The target is an Asp23/Gls24 family envelope stress response protein from Actinomycetes, or possibly one domain of it. The site is a largely helical surface, bordered by loops, that mixes nonpolar and polar side chains. The binder is a nanobody, numbered sequentially along its chain. All structures and binding effects here are computed, not measured.

Target sequence: MAEQPGKQQTATPADIVAEAVGSVPGVAGLHSGMFGEVGTYLPGRRVSGVRLSEGVTEVHVTLHFGAPVRQTAAQIRDVVATMVGGRVDVTVEDVVAPGYELDTEGSSRA

Starting nanobody: QVQLQESGGGLVQPGGSLRLSCSASGSVDGILAMGWYRQALGKQRELVANIFGSGLTNYIDSVKGRFTISRDNAKNMVYLQMNSLKPEDTAVYFCNALVIDTYSPGKLYKYWGQGTQVTVSS

Folding the sequences together gives this model.
Amino acid sequence: MAEQPGKQQTATPADIVAEAVGSVPGVAGLHSGMFGEVGTYLPGRRVSGVRLSEGVTEVHVTLHFGAPVRQTAAQIRDVVATMVGGRVDVTVEDVVAPGYELDTEGSSRA
Amino acid sequence: QVQLQESGGGLVQPGGSLRLSCSASGSVDGILAMGWYRQALGKQRELVANIFGSGLTNYIDSVKGRFTISRDNAKNMVYLQMNSLKPEDTAVYFCNALVIDTYSPGKLYKYWGQGTQVTVSS
């Protein structure tokens, strides 16, 4: 990649959603659902916790313990809708202790 | 408060190019993303492109391959290089910053520039 000043990663809609969700305070990570069923499959990889359909974006998350659940979910909906449009459904699957973090967001990663 | 300053709009012939610039100043902590929206006469404002702090980008289909969003990480500057412009790209283009309040999680602030007119016509 010799020319870098204007080059950025061009992300799929699922990547944009995952980035947006991960930036919301109180979110510990994306969650792939009880059976690993929530995700977007892409060539050679998967974005966990995000499912896209016509006009609807589903996100499943783990929150930090003590995060204001309704307020955090509302912020997730607002951010995601601002970035990709349409209706956004947010499911909080789990809550983890504030000091408990994996090296990443705490959801599955390649 | 975030303040956005846009530049680079103008009149151009079909097939031409323009480069829009936007600077963010003020309380720039918590900027999640910056981007460009546009509003054509008689239409609702629509996303054109966004860029996150990480460098991830998002484009609407009608501009892919023609428009490139970029940022200068050190300066909170965002650019939109618009190539192969078409009459349907005519609109007021707005710079946007999306900011999360680090003190009250659950508040999302959307800041807009004043808009810059892009007109593509023969």

Each variant is built on and compared with the incumbent, the best design so far. Mutations are always in the binder.

Q: If N58→F/L98→I/L108→I were adopted, would predicted binding benefit?

A: Not especially; it barely changes, and the starting design stays. Position 58 is in CDR2 and the other two are in CDR3. Neither design has a reliable pose, so there are no contacts to compare.

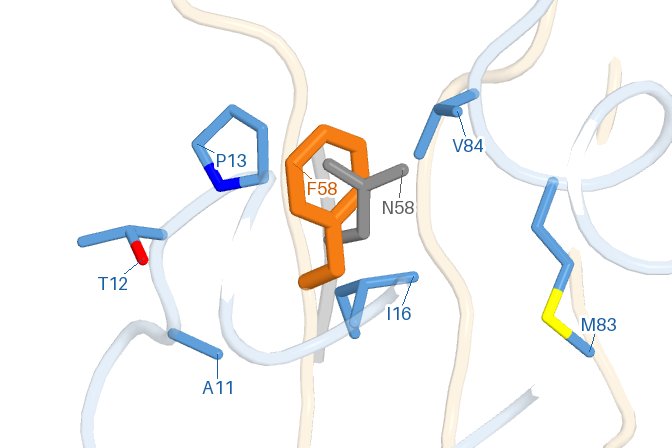
N58→F near target P13, I16 and V84, with the old side chain gray, the new one orange and target residues blue. These views use one predicted model apiece and draw its polar contacts as dashes; some don't hold up in repeat predictions, and the text doesn't count them.

Q: Does N58→F/Y103→S/L108→I help or hurt in the model?

A: It helps, and becomes the incumbent. A credible pose now emerges. F58 rests against target P13, I16 and V84, while I108 meets target V24, P25 and V79 and forms a backbone hydrogen bond with Q75. Both nonpolar side chains seem suited to these greasy patches. S103, in CDR3, makes no lasting contact. Yet the previous variant also had F58 and I108, so removing Y103, keeping L98, or both apparently matters.

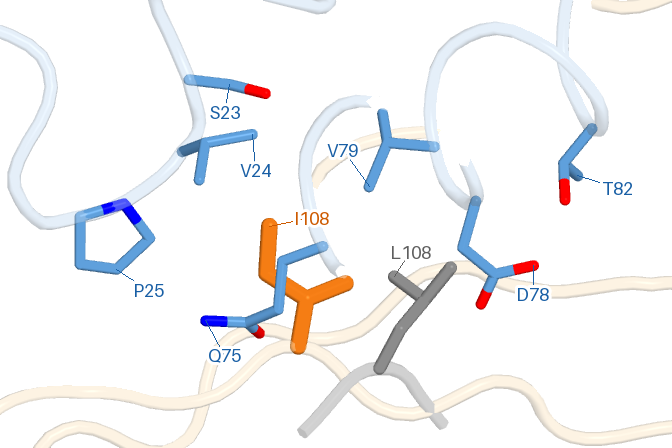
L108→I beside target V24, P25, Q75 and V79.

Q: Does L56→R/K107→R hurt predicted binding?

A: Yes, severely, and no dependable pose remains. In the incumbent, CDR2's L56 lies against target A11, I16 and E19, while CDR3's K107 only brushes target P25 and Q75. The contacts do not reveal which arginine is responsible, or whether it takes both.

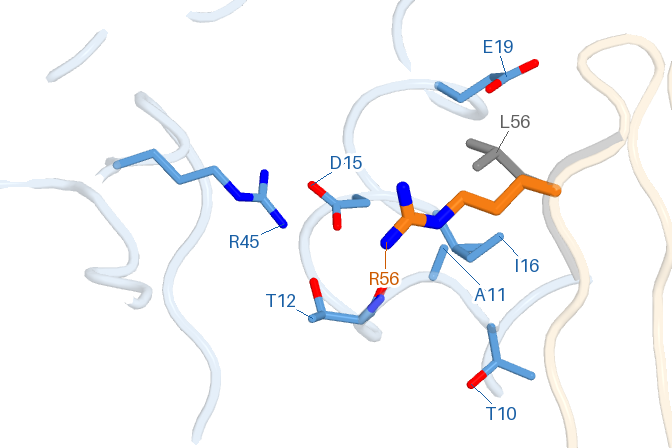
L56→R laid onto the incumbent's pose, near target A11, I16 and E19.

Q: Would L98→N/P105→G be worth keeping for predicted binding?

A: No, binding declines sharply and the pose becomes uncertain. L98 had leaned on target T82 and M83, and P105 had grazed target P25. Asparagine may be too polar beside the methionine, and glycine may loosen CDR3, but the two effects cannot be separated.

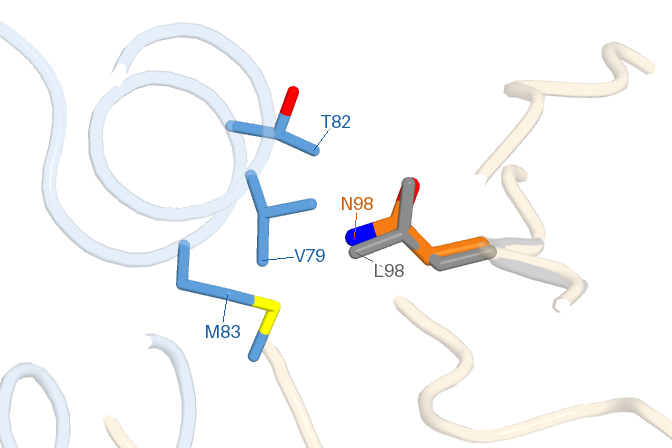
L98→N laid onto the incumbent's pose, near target V79, T82 and M83.

Q: Is L56→K/I108→V expected to help or hurt?

A: It hurts, and the pose shifts. Of the leucine's partners, K56 keeps only target E19. The smaller V108 touches target D78 and V79, losing V24, P25 and the Q75 hydrogen bond. Elsewhere, binder F58 gains target A11 and D15, and binder D61 bonds to target T10, but framework residues Y37 and L47 and CDR1's A33 lose contacts at target T82 to V84. The trade appears unfavorable.

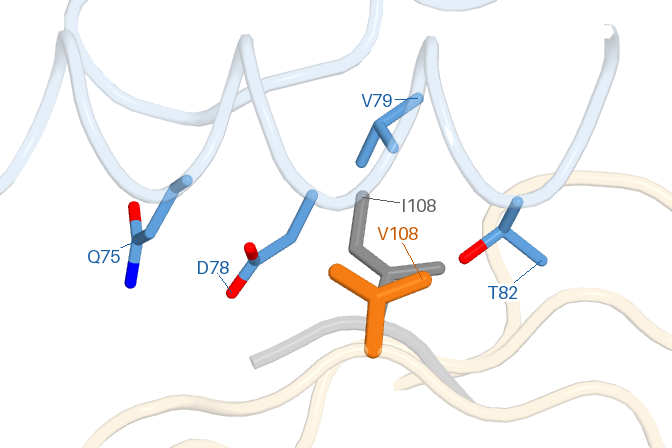
I108→V, with the old binder laid onto the new pose, near target Q75, D78 and V79.

Q: Does V28→L/L56→R hurt binding in the model?

A: No, it helps greatly, and this becomes the incumbent. R56 gives up the leucine's contacts with target A11 and I16 but forms a salt bridge with E19, pairing opposite charges. The pose shifts: binder L32 and L98 reach target V79, and F58 reaches target A11, while A33, Y37 and L47 lose contacts at target T82 to V84. Position 28, in CDR1, has no steady contact before or after. The salt bridge is an appealing explanation, but R56 fared badly alongside R107, so its value seems to depend on context.

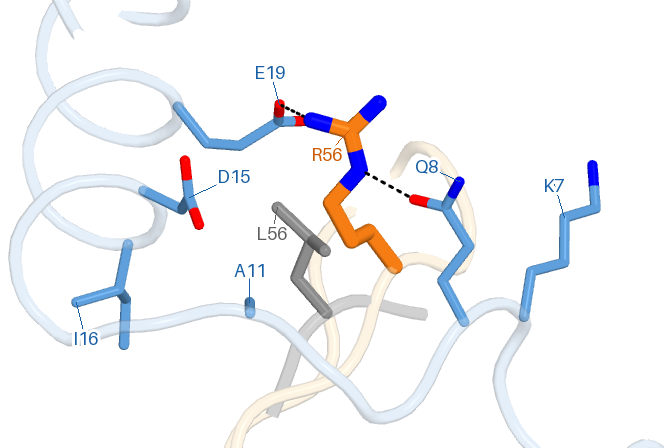
L56→R near target A11, D15, I16 and E19.

Q: If I51→S/F58→Q/I100→W were adopted, would predicted binding benefit?

A: No, it drops steeply, leaving no trustworthy pose. F58 had covered target A11, T12 and I16, and CDR3's I100 had touched target P25. Glutamine removes an aromatic surface, and tryptophan may be too bulky. I51, in CDR2, has no steady target contact but could support the fold.

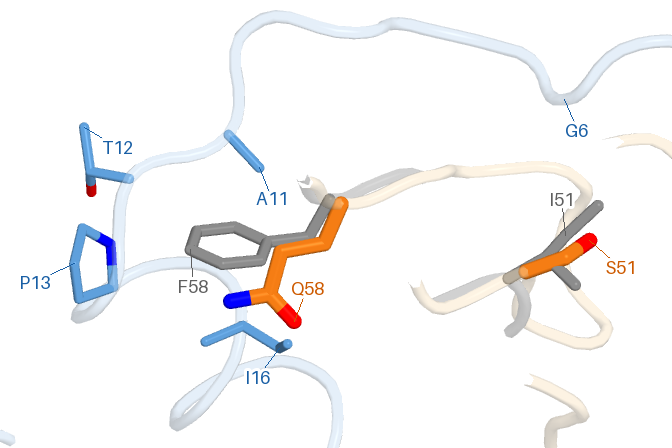
F58→Q and I51→S laid onto the incumbent's pose, near target A11, T12, P13 and I16.

Q: Does A33→S/K107→R help or hurt predicted binding?

A: Neither, and the incumbent stays. Position 33 skims target M83 with either side chain. R107 brushes target Q71 as well as the Q75 that lysine reached, while binder L32 loses target V79. Both mutated positions are peripheral, which may explain the tolerance. R107 is evidently compatible with R56 here, so the contacts leave their earlier failure unexplained.

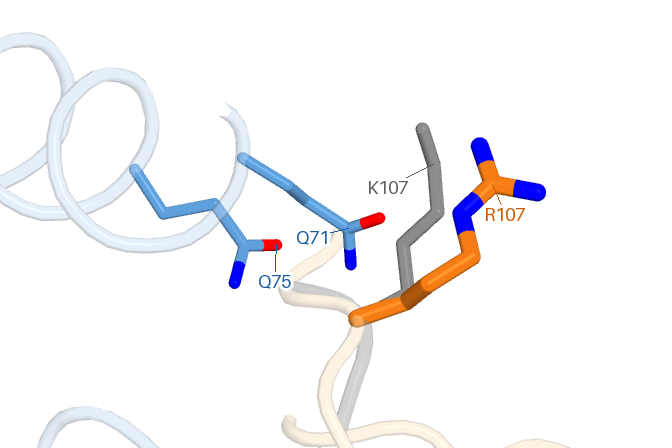
K107→R near target Q71 and Q75.

Q: Does L32→I/G106→N hurt modelled binding?

A: Yes, it does. In CDR1, L32 had spanned target S23, V24 and V79, but I32 reaches only S23. In CDR3, N106 keeps the backbone hydrogen bond to target Q75 and adds contact with P68. Binder L98 also loses target V79, so thinner coverage of the valines is a plausible cause.

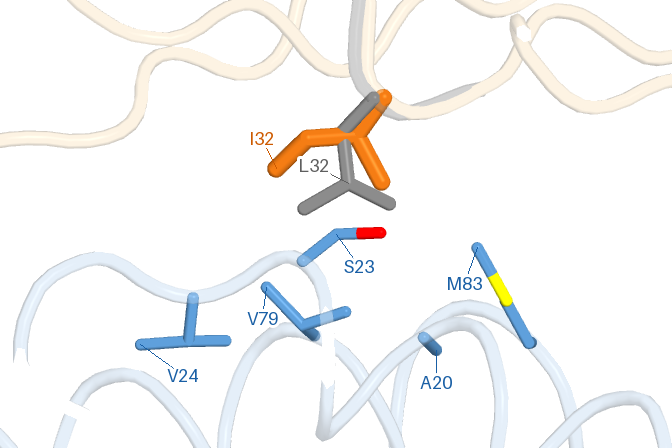
L32→I near target S23, V24 and V79.

Q: Would F52→W/L98→W/K107→E be worth keeping for predicted binding?

A: No, binding falls heavily, with no reliable pose. CDR2's F52 had nestled among target I16, E19, A20 and M83, and L98 against target V79. Tryptophans may overfill these spaces. The charge reversal at 107, which had only grazed target Q75, could also contribute.

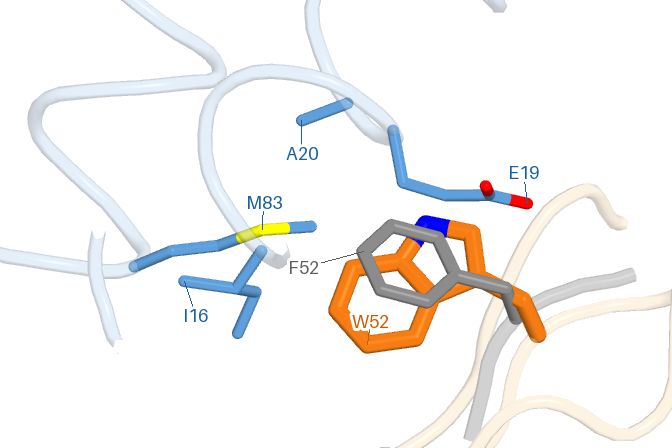
F52→W laid onto the incumbent's pose, near target I16, E19, A20 and M83.

Q: Is G55→H/R56→Q expected to help or hurt?

A: It hurts badly, and the pose is no longer credible. Neutral glutamine cannot reproduce R56's salt bridge with target E19. G55 has no steady contact, but replacing a glycine may strain the CDR2 turn.

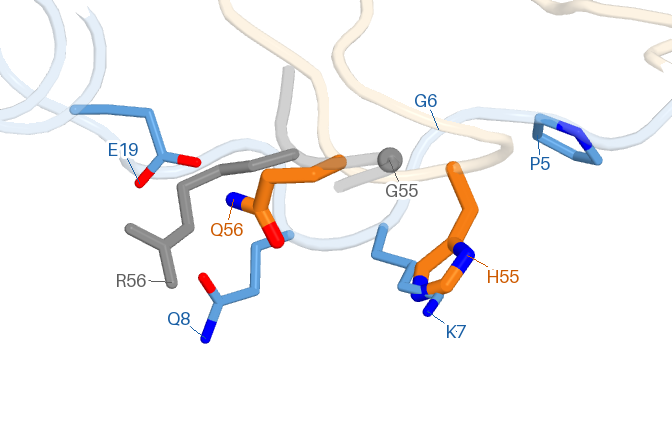
R56→Q and G55→H laid onto the incumbent's pose, near target K7, Q8 and E19.

Q: Does F52→T/L98→M hurt predicted binding?

A: Yes, by a wide margin. In a shifted pose, T52 retains target I16 and E19 and hydrogen-bonds to the latter, but loses A20 and M83. M98 extends from target V79 to T82 and M83. Binder Y37 and S54 gain hydrogen bonds involving backbone and I100 meets target S23, while G106 loses its bond to target Q75. The additions apparently cannot make up for the lost ring and that bond.

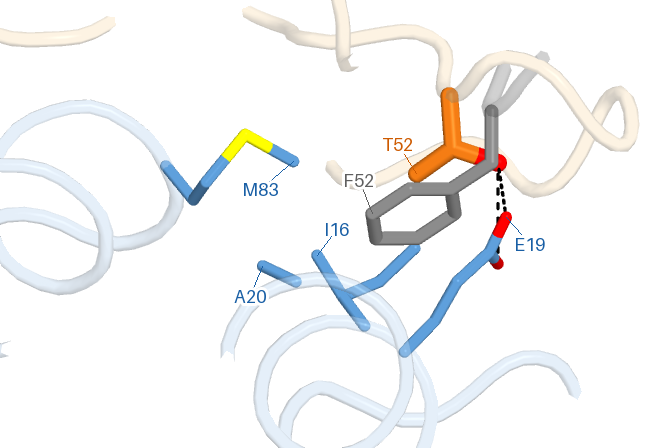
F52→T near target I16, E19, A20 and M83.

Q: If I51→Y/S54→N/I108→Q were adopted, would modelled binding benefit?

A: No, it declines greatly and no pose is dependable. CDR2's S54 had hydrogen-bonded to target E19, and I108 had lain against target V24, P25, Q75 and V79. Glutamine seems a poor match for that mostly nonpolar patch, though the larger residues at 51 and 54 may also disturb CDR2.

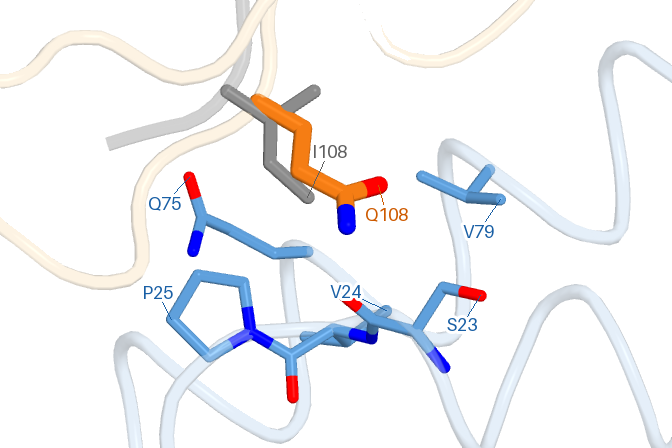
I108→Q laid onto the incumbent's pose, near target V24, P25, Q75 and V79.

Q: Does I51→R/P105→N help or hurt in the model?

A: It hurts severely, leaving the pose uncertain. I51 had no lasting contact and P105 merely skimmed target Q71, so contacts explain little. Perhaps the isoleucine supports the nanobody's core or the proline shapes CDR3.

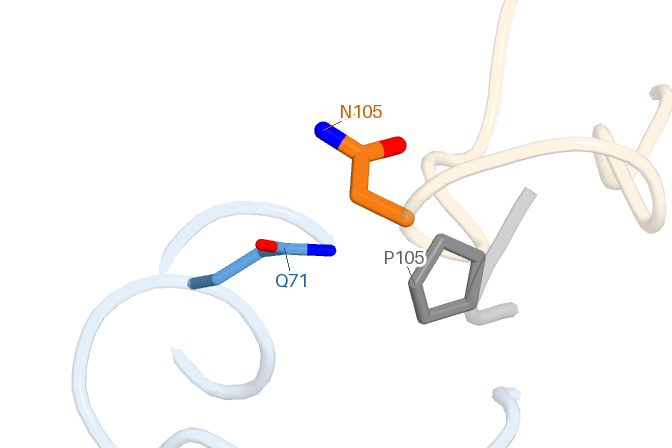
P105→N laid onto the incumbent's pose, near target Q71.

Q: Does F52→G/T57→I/G106→S hurt predicted binding?

A: Yes, substantially. G52 keeps none of the phenylalanine's contacts. S106 loses the bond to target Q75 and only brushes P25. Position 57, in CDR2, goes from grazing target Q9 to grazing Q8, T10 and A11. Binder Y37 and L98 gain contacts with target T82, and R56 with target A11, but L32 loses target V79. The vacated aromatic site is a likely contributor.

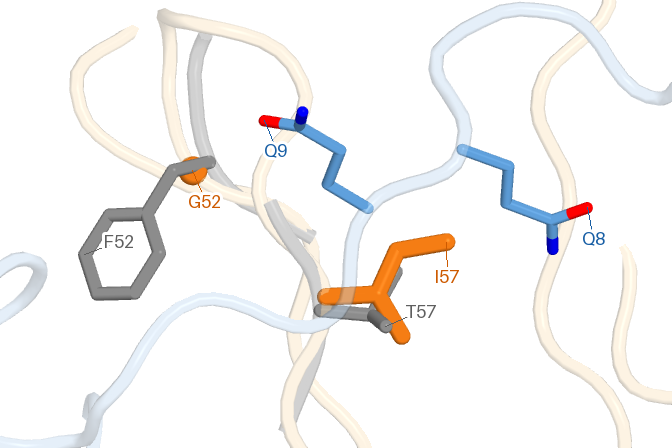
T57→I and F52→G, with the old binder laid onto the new pose, near target Q8 and Q9.

Q: Would F52→W/S54→G be worth keeping for predicted binding?

A: No, binding declines sharply, with no convincing pose. Glycine removes the hydroxyl that S54 offered target E19, and tryptophan may crowd F52's place among target I16, E19, A20 and M83. Either could be responsible.

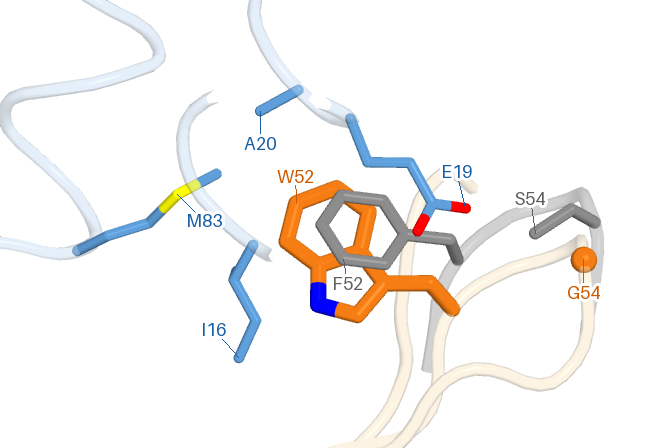
F52→W and S54→G laid onto the incumbent's pose, near target I16, E19, A20 and M83.

The best design overall carries V28→L/L56→R/N58→F/Y103→S/L108→I. It is predicted to bind far better than the start, with a confidently modelled interface.

Final nanobody: QVQLQESGGGLVQPGGSLRLSCSASGSLDGILAMGWYRQALGKQRELVANIFGSGRTFYIDSVKGRFTISRDNAKNMVYLQMNSLKPEDTAVYFCNALVIDTSSPGKIYKYWGQGTQVTVSS

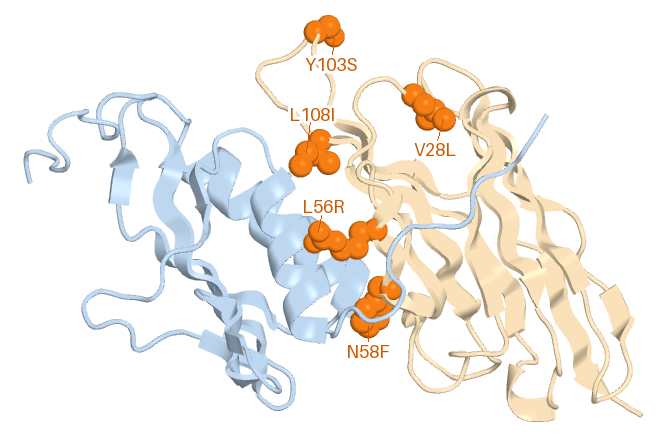
The whole final complex, with the target pale blue, the binder pale orange and side chains that differ from the start as orange spheres.

The predictions favor a nonpolar core with polar partners at its edges. In CDR2, they favor F52 against target I16, A20 and M83, and F58 over target A11, T12 and I16. Target E19 pairs with a hydroxyl at binder position 54 and an arginine at 56.

The target's V24, P25 and V79 patch suits medium aliphatic side chains: binder L32, L98, I100 and I108. Binder G106 and I108 add backbone hydrogen bonds with target Q75. Binder K110 forms a salt bridge with target D78, and framework Y37 and W112 rest on target T82, though these three were never mutated.

The predictions argue against enlarging or shrinking F52, putting polar residues at 58, 98 or 108, and neutralizing R56. They also counsel care with I51 and P105, which hardly meet the target yet appear in changed form only in much poorer variants. Since every variant combines mutations, these preferences for individual positions remain inferences.